# Antibody Fv design against a bacterial HU family DNA-binding protein

Target sequence: MAEKKLITKEDLAEQLATTGRMQKGEATKAIEIVFAAIAQGLVDPEYGAVKIAGFGQFVLVERPSRTGVNPSNTDEKIEIPASRAVKFKPSKTLKDLVNGK

Starting Fv, with the heavy chain (HC) and light chain (LC) each numbered sequentially: VH: QVQLQQPGAELVKPGASVKLSCKASGYPIRVYFMNWVKQRPGQGLEWIGNVLQLFSIVNYNEKFKNKATLTVDTSSSTAYMQLSSLTSDDSAFYYCVRTARNSLDYWGQGTLVTVSA VL: EIVMTQAAPSVPVTPGESVSISCRSSKSLSGFLGGDNLNWFLQRPGQSPQLLIYRRSKRYSGVPDRFSGSGSETAFTLRTSRVEAEDVGVYYCMQVLFGYITFGSGTKLELK

Co-folded model of the target and the binder:
């Protein structure tokens, strides 16, 4: 079974350049600036989320510390430290779109 | 809180090179453009260039393309500008400044470079 | 390259007076996503520049509401409605496009 093709940043840049009256290099920089701005919004203590209406939302999620088991010694309890993760929450519009609605 | 820390002064000889530092604290340096700006005493501001380390983007003002080399060391949270082949025209204040969504929001205090024999 | 022009190198002002500072770009500043890429800075004597206005008209945090920005395309204005002594210094406009930055030549606000 053939593996599905992947759309890359370079493919997105070519599409943007074609439709947006941009040079290819400019389109690549525009995409990189947008995703850098998303990263900035996620790491900025004032925000921690970036929403794109009609598409979805990137959110920073806190995971509290918890007690676990040492995988090398299952009789030993260890503290698993707090962490942060990034989640993408699709909009209803995007969810409907991928289901043919 | 965001801070950009620069040495106050550098005294250098004509023909030499100098590497100016800009230590960033209070934010992750690699996800924001770091800019460098020249200002001769009593004169205006000239943009030299910037780096966005996240995507390895380096942009130069054409005037400074053969004068300045810009880098960022993420592990030390420090931006650098090397100025080569120094002349008296390079005697100036040099600022580092961050680009954020609010434009150039945090400026270093500047390093005064003096080029004299 | 976009050239930013500030035609007035200095503007004399009396405290309490309203004043406007002009800036022109050599090309339209309809930037990425149609944004307004024009910014204003104040450099007080002996200090680093500080951000006043970004995206043509938005005041940066802590900037007094007597400062306002306006304009469109190639012509832009910074206005202060009641000049105070702390407003003395050099005002620079600035544009950014795809990471490239250009400053205006500066306009010095001086007390009469």
């Amino acid at each position: 079974m053939a593996e599905k093709k992947l759309i890359t940043k370079e493919d997105l840049a070519e599409q943007l350049a074609t439709t947006g009256r941009m040079q290819k290099g400019e389109a690549t920089k525009a995409i990189e600036i947008v995703f850098a701005a998303i990263a900035q919004g996620l790491v900025d203590p004032e925000y921690g989320a970036v929403k794109i209406a009609g598409f979805g939302q990137f959110v920073l999620v806190e995971r509290p510390s918890r007690t676990g088991v040492n995988p090398s010694n299952t009789d030993e309890k260890i503290e698993i430290p707090a962490s942060r993760a990034v989640k993408f929450k699709p909009s209803k519009t995007l969810k409907d779109l991928v289901n043919g609605k | 809180q965001v801070q950009l820390q620069q040495p106050g002064a550098e005294l250098v000889k004509p023909g030499a090179s100098v590497k100016l530092s800009c230590k960033a604290s209070g934010y992750p340096i690699r996800v924001y453009f770091m800019n460098w700006v020249k200002q001769r005493p009593g004169q205006g501001l000239e943009w030299i260039g910037n780096v966005l380390q996240l995507f390895s983007i380096v942009n130069y003002n054409e005037k400074f393309k053969n004068k300045a080399t810009l880098t960022v060391d993420t592990s030390s949270s420090t931006a650098y500008m090397q100025l080569s082949s120094l002349t008296s025209d390079d005697s100036a204040f040099y600022y580092c400044v961050r680009t954020a969504r609010n434009s150039l929001d945090y400026w270093g205090q500047g390093t005064l470079v003096t080029v004299s024999a | 390259e976009i050239v930013m022009t500030q035609a007035a190198p200095s503007v004399p002002v009396t405290p309490g007076e309203s004043v406007s500072i002009s800036c022109r770009s050599s090309k339209s500043l309809s930037g990425f996503l149609g944004g307004d890429n024009l910014n204003w800075f104040l450099q007080r004597p002996g200090q680093s520049p500080q951000l006043l206005i970004y995206r043509r008209s938005k005041r940066y945090s802590g900037v007094p509401d007597r400062f306002s920005g306006s304009g469109s395309e190639t012509a832009f204005t910074l206005r202060t409605s009641r000049v105070e002594a702390e407003d003395v210094g050099v005002y620079y406009c600035m544009q950014v496009l795809f990471g490239y930055i250009t400053f205006g030549s500066g306009t010095k606000l001086e007390l009469k």

All structures here are computed rather than measured, so every effect on binding is a prediction.

## HC Tyr32→Lys/Leu52→Met/Ile57→Tyr

This mutant is expected to be a much weaker binder than the starting design, which remains the baseline. Originally, HC Tyr32 rests against target Gln40, HC Ile57 meets target Glu32, and HC Leu52 grazes target Ala36. The mutant cannot be placed reliably on the target, so neither its contacts nor the substitution responsible can be identified.

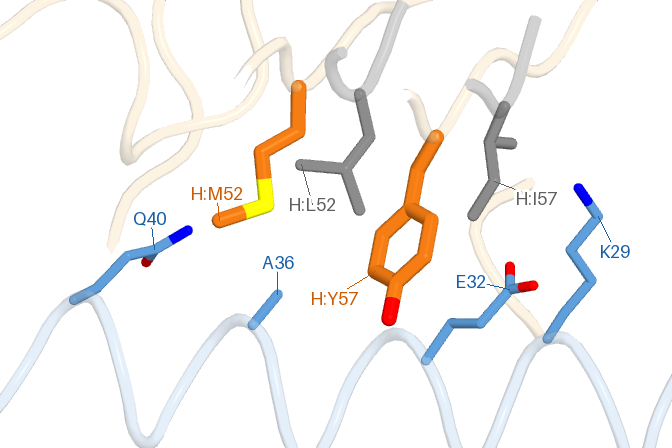
HC Ile57→Tyr and Leu52→Met near target Lys29, Glu32, Ala36 and Gln40, with old side chains gray, new ones orange and target residues blue. Here and below, any dashes link polar atoms that lie close in one sampled model; a bond that most other predictions lack is treated as absent in the text.

## HC Pro28→Arg/Tyr32→Glu and LC Phe98→His

Together these substitutions are computed to be strongly unfavorable and are dropped. They put charged or polar groups where HC Pro28, HC Tyr32 and LC Phe98 lie against target Val43, Gln40 and Glu26, respectively. Burying such groups can be costly, but no dependable binding mode emerges to check that explanation.

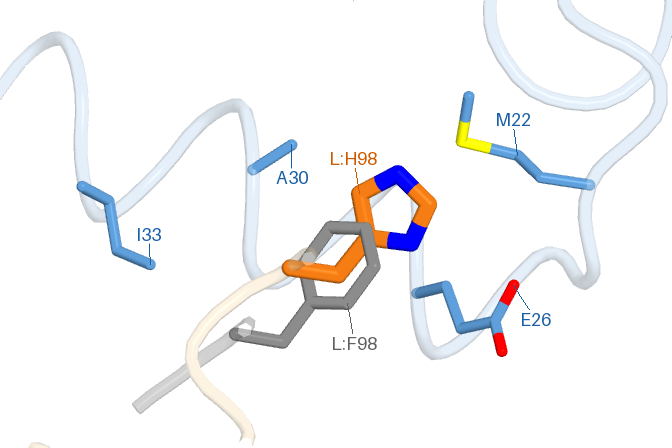
LC Phe98→His with target Met22, Glu26, Ala30 and Ile33.

## HC Leu54→Val

The modelled interaction gets weaker with HC Leu54→Val, so leucine stays. In CDR-H2, it reaches Ala36 on a target helix, whereas valine makes no lasting contact. HC Val31 also loses its packing against target Gln40. A target side chain as small as alanine probably needs the extra reach of leucine.

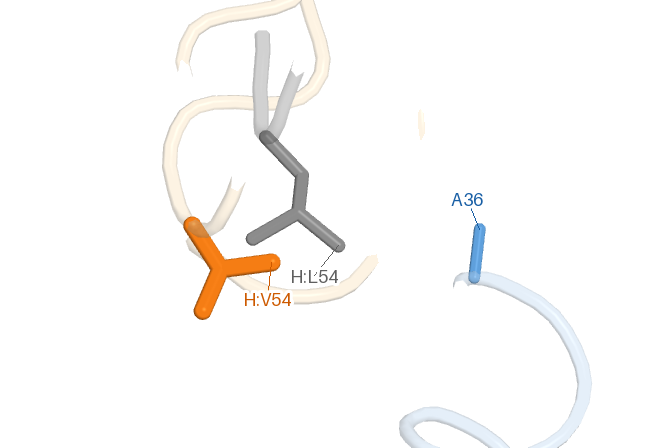
HC Leu54→Val beside target Ala36.

## HC Tyr32→Phe

HC Tyr32→Phe leaves predicted binding about the same and is not adopted. Both rings lie against target Gln40, suggesting that this CDR-H1 position does not need the hydroxyl. A hydrogen bond appears between LC Tyr100 and target Lys29 without an overall gain.

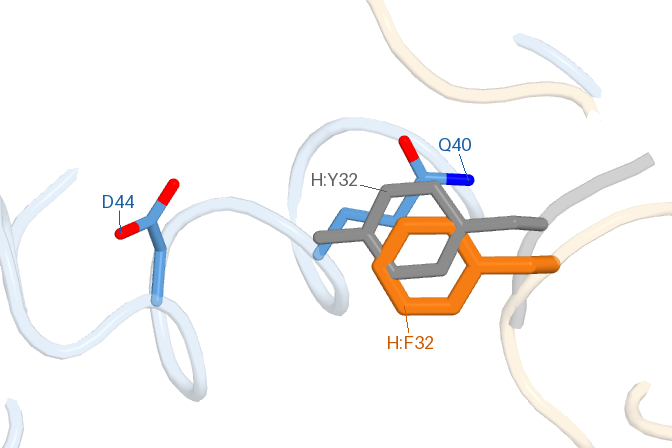
HC Tyr32→Phe with target Gln40 and Asp44.

## HC Phe33→Lys/Asn59→Trp and LC Phe32→Met

A far weaker binder is expected from this combination, which is discarded. In the baseline, HC Asn59 hydrogen-bonds to target Lys29, LC Phe32 touches target Met22, and HC Phe33 has no consistent partner. The mutant's placement is too uncertain to show whether the added charge, the bulky tryptophan or the methionine is responsible.

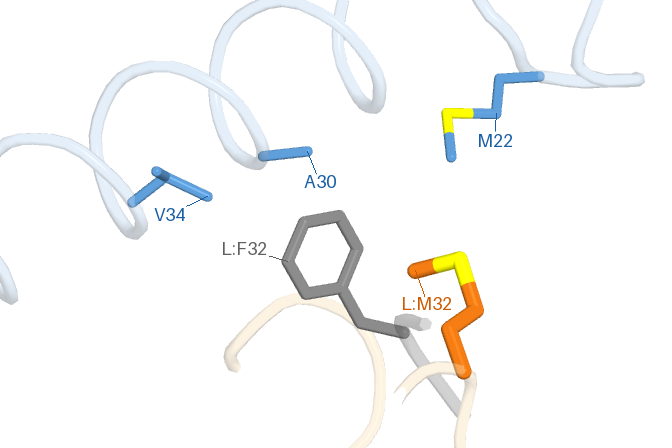
LC Phe32→Met, overlaid on the earlier design's pose, with target Met22, Ala30 and Val34.

## LC Phe32→Gly

LC Phe32→Gly is computed to be neutral, and the baseline is unchanged. Removing this CDR-L1 side chain abolishes its contact with Met22 in a target loop. That contact apparently contributes little, even though it joins two hydrophobic groups.

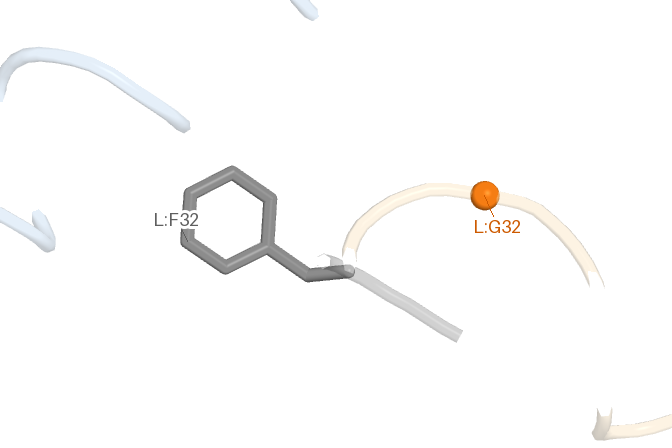
LC Phe32→Gly, with the old binder overlaid on the new pose and no target residue near enough to draw.

## HC Leu54→Pro/Phe55→Leu and LC Phe98→Asp

The modelled interaction gets much weaker, and none of these substitutions is kept. In the baseline, HC Leu54 and Phe55 together cover target Glu32, Phe35 and Ala36, while LC Phe98 meets target Glu26. Proline may distort CDR-H2 and aspartate may repel the glutamate, but both ideas are conjecture because the mutant has no reliable pose.

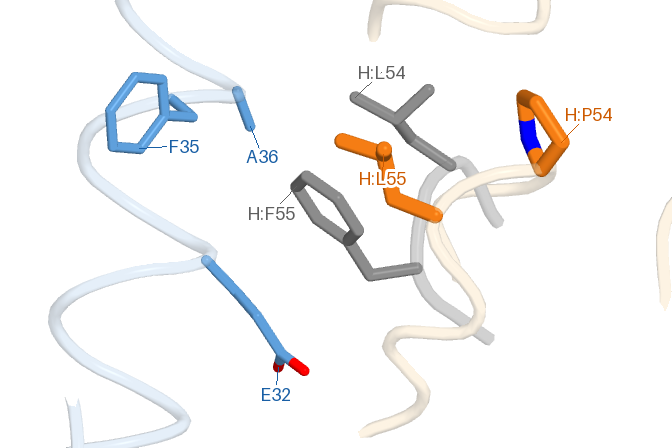
HC Phe55→Leu and Leu54→Pro with target Glu32, Phe35 and Ala36.

## HC Tyr32→His/Phe55→Met and LC Phe98→Leu

This mutant is expected to bind about as well as the baseline and is not carried forward. HC His32 keeps the contact with target Gln40, and HC Met55 covers target Glu32, Phe35 and Ala36 as phenylalanine does. LC Leu98 retains target Glu26 and adds Ala30. A flat ring at the first site and nonpolar bulk at the others seem to preserve the fit.

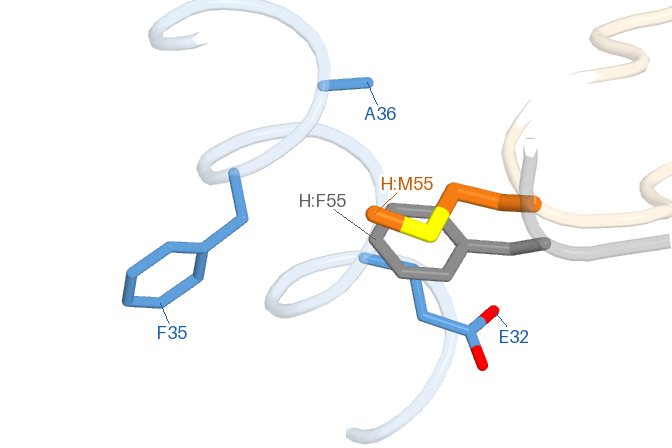
HC Phe55→Met with target Glu32, Phe35 and Ala36.

## HC Leu52→Gln/Phe55→Met/Asn59→Ile

Predicted binding hardly moves with these substitutions, so the baseline stands. HC Gln52, like leucine, only brushes target Ala36, while HC Met55 keeps target Phe35 and Ala36 but loses Glu32. HC Ile59 trades the hydrogen bond to target Lys29 for packing, which lysine's long hydrocarbon stem allows. LC Phe98 picks up target Met22, and the gains and losses may cancel.

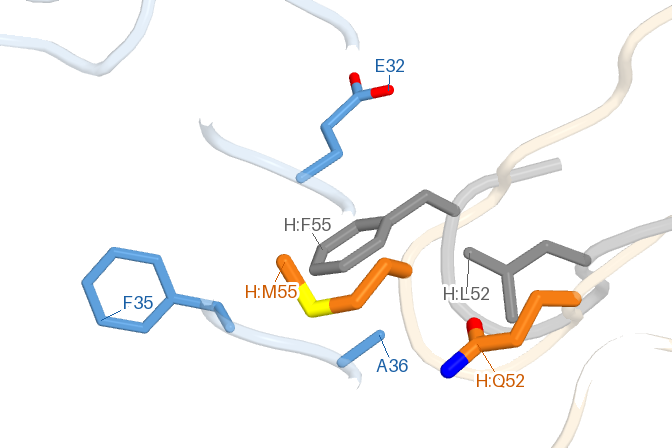
HC Phe55→Met and Leu52→Gln with target Glu32, Phe35 and Ala36.

## LC Gly99→Tyr

LC Gly99→Tyr is computed to make little difference and is not retained. Where this CDR-L3 glycine only skims target Ile33, tyrosine lies against target Lys29 and Ile33 and hydrogen-bonds to Glu32. However, HC Asn59 loses its hydrogen bond to target Lys29, which may offset the new contacts.

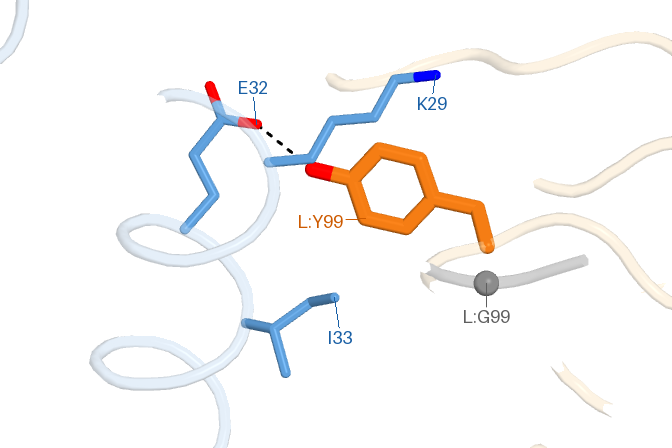
LC Gly99→Tyr with target Lys29, Glu32 and Ile33.

## HC Val31→Ala

With HC Val31→Ala the modelled interaction is essentially unchanged, and valine stays. Alanine gives up the side-chain packing against target Gln40 but preserves the backbone hydrogen bond to it. Valine's packing therefore seems to add little.

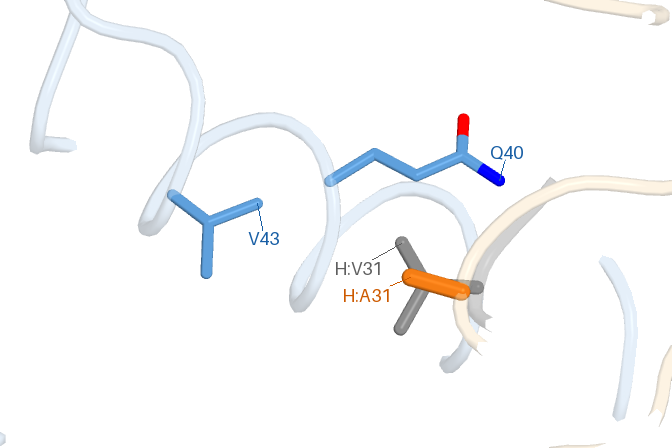
HC Val31→Ala with target Gln40 and Val43.

## HC Tyr32→Leu

HC Tyr32→Leu is computed to be highly unfavorable and is rejected. Tyrosine's ring rests on target Gln40, while the leucine mutant yields no trustworthy pose. Since phenylalanine and histidine are tolerated, the position probably needs a flat aromatic ring rather than hydrophobicity alone, whether to meet the glutamine or to support CDR-H1.

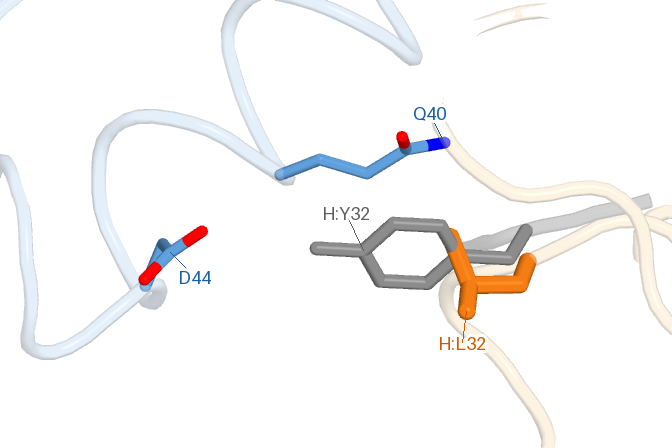
HC Tyr32→Leu with target Gln40 and Asp44.

## HC Val31→Ile

The HC Val31→Ile mutant is expected to be a stronger binder and becomes the baseline. Isoleucine keeps valine's packing and backbone hydrogen bond with target Gln40 and extends to target Ala39 and Val43, although HC Phe55 loses target Ala36. The extra carbon appears to reach a nonpolar patch on the helix that both valine and alanine miss.

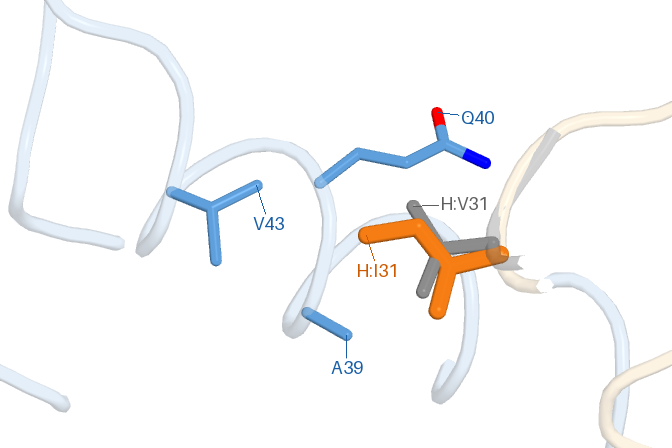
HC Val31→Ile with target Ala39, Gln40 and Val43.

## HC Tyr32→Phe/Phe55→Tyr/Ala100→Tyr

The modelled interaction gets stronger, and all three substitutions join HC Ile31 in the new baseline. In CDR-H3, HC Ala100 has no stable contact, whereas tyrosine lies against target Gln40 and Asp44 and hydrogen-bonds to the aspartate. HC Phe32 keeps target Gln40 and adds Val43, while HC Tyr55 keeps target Glu32 but loses Phe35. Elsewhere, HC Ile57 gains target Lys29 and LC Phe98 loses target Glu26.

HC Tyr100 is a plausible contributor because it offers both a ring and a hydrogen-bond donor, but this mutant cannot separate the three effects.

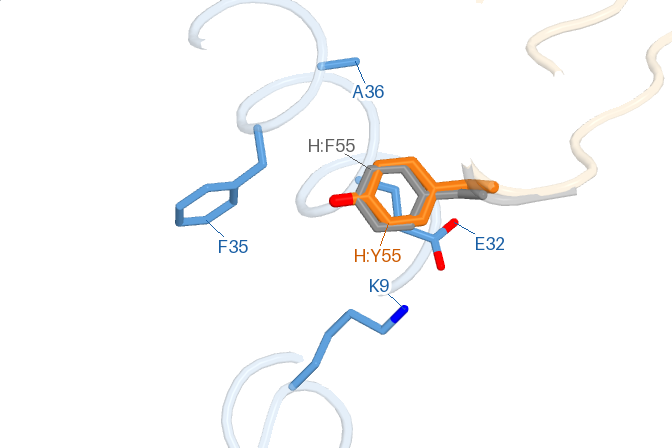
HC Phe55→Tyr with target Lys9, Glu32, Phe35 and Ala36.

## LC Phe32→Gly in the updated baseline

LC Phe32→Gly is again computed to be neutral and is not kept. The contact with target Met22 disappears, as does the one between LC Phe98 and target Ala30. These LC contacts appear to carry little of the interaction.

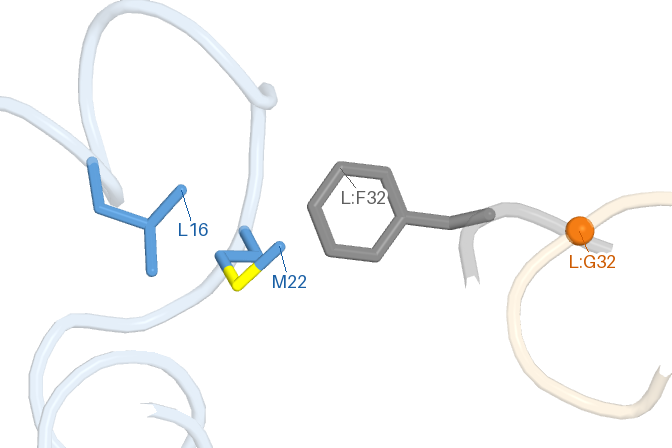
LC Phe32→Gly with target Leu16 and Met22.

## HC Tyr100→Lys

A weaker binder is expected from HC Tyr100→Lys, so tyrosine remains. Lysine forms a salt bridge with target Asp44, replacing the ring's hydrogen bond to that residue and its packing on target Gln40 and Asp44. HC Ile31 and Phe32 both lose target Val43 as well. Complementary charge does not seem to make up for this lost packing.

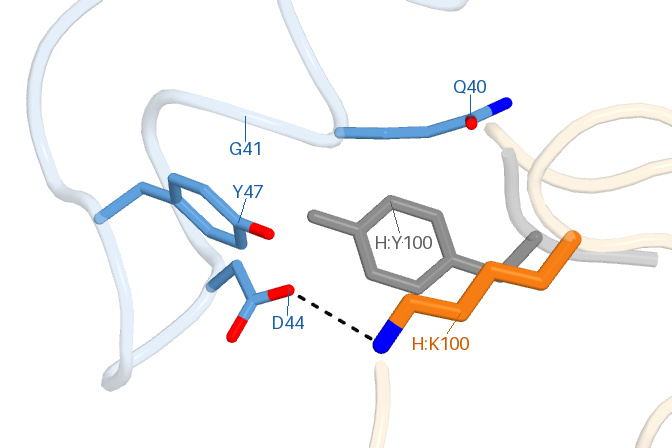
HC Tyr100→Lys with target Gln40, Gly41, Asp44 and Tyr47.

## HC Tyr55→Arg/Asn59→Tyr and LC Tyr100→Ile

This set is computed to be very unfavorable and is discarded. HC Arg55 still touches target Glu32 but brings a positive charge close to target Lys9. HC Tyr59 loses the hydrogen bond to target Lys29 and only grazes Lys29 and Ile33, while LC Ile100 loses tyrosine's faint contact with that lysine.

HC Leu52 and Leu54 also let go of target Ala36, and LC Phe98 of target Ala30. Repulsion and looser packing may both contribute, though no single substitution can be blamed.

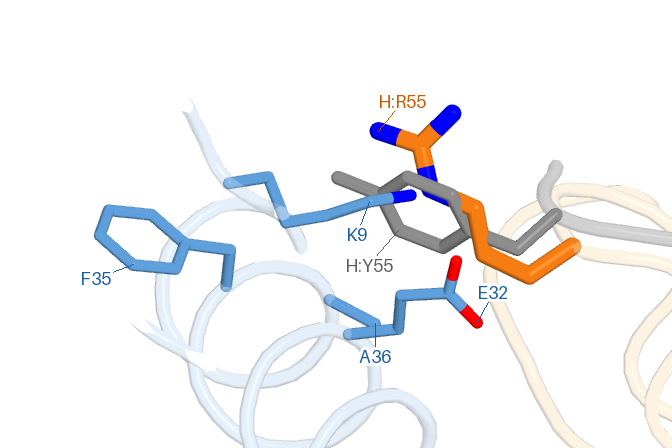
HC Tyr55→Arg with target Lys9, Glu32, Phe35 and Ala36.

## HC Leu52→Phe/Leu54→Val/Ile57→Val

The modelled interaction gets far weaker, leaving the baseline in place. HC Phe52 keeps leucine's contact with target Ala36, but HC Val54 loses its own. HC Val57 gives up target Lys29 and only brushes Glu32, and HC Phe33 loses target Ile33. Leu54→Val is unfavorable alone, so it probably accounts for part of the decline.

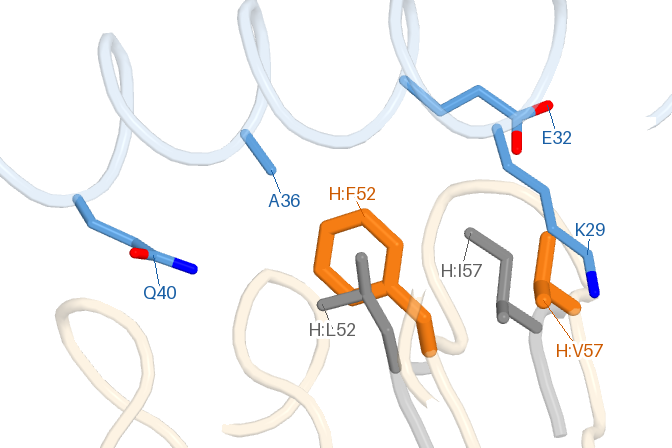
HC Leu52→Phe and Ile57→Val with target Lys29, Glu32, Ala36 and Gln40.

## Overall best design

The best design carries HC Val31→Ile/Tyr32→Phe/Phe55→Tyr/Ala100→Tyr with the LC unchanged. It is expected to be a much stronger binder than the starting Fv, and its interface is predicted with moderate confidence.

Final sequence: VH: QVQLQQPGAELVKPGASVKLSCKASGYPIRIFFMNWVKQRPGQGLEWIGNVLQLYSIVNYNEKFKNKATLTVDTSSSTAYMQLSSLTSDDSAFYYCVRTYRNSLDYWGQGTLVTVSA VL: EIVMTQAAPSVPVTPGESVSISCRSSKSLSGFLGGDNLNWFLQRPGQSPQLLIYRRSKRYSGVPDRFSGSGSETAFTLRTSRVEAEDVGVYYCMQVLFGYITFGSGTKLELK

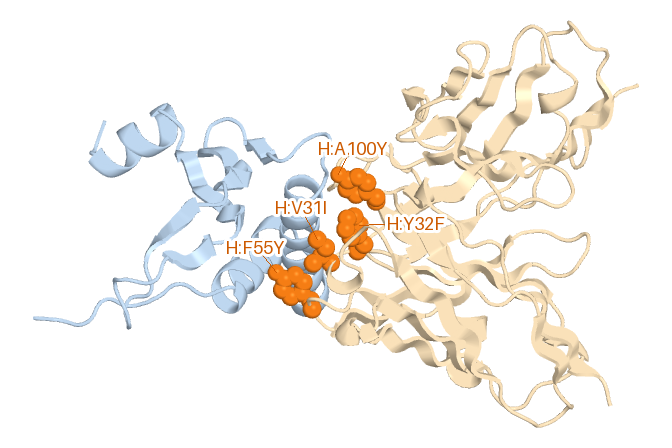
The whole final complex, with the target pale blue, the binder pale orange and side chains that differ from the start as orange spheres.

## What the predictions favor

The predictions favor HC packing along the target helix from Lys29 to Val43 and onto the following loop. Around target Ala39, Gln40, Val43 and Asp44, they favor isoleucine at HC 31, an aromatic ring at HC 32, and tyrosine over lysine at HC 100. HC Pro28 on target Val43 and the hydrogen bond from HC Arg101 to target Tyr47 complete this region, though neither is tested alone.

Target Ala36 is best served by the reach of HC Leu54. HC 55 accommodates phenylalanine, tyrosine or methionine, and HC 59 can meet target Lys29 with either asparagine or isoleucine, at least in the combinations tried. Removing LC Phe32 or adding contacts at LC 99 has little computed effect.

The main things to avoid are shortening HC Leu54, removing the ring at HC 32, and trading the packing of HC Tyr100 for a salt bridge. Positive charge at HC 55, near target Lys9, is also suspect, although that evidence comes from a combined mutant.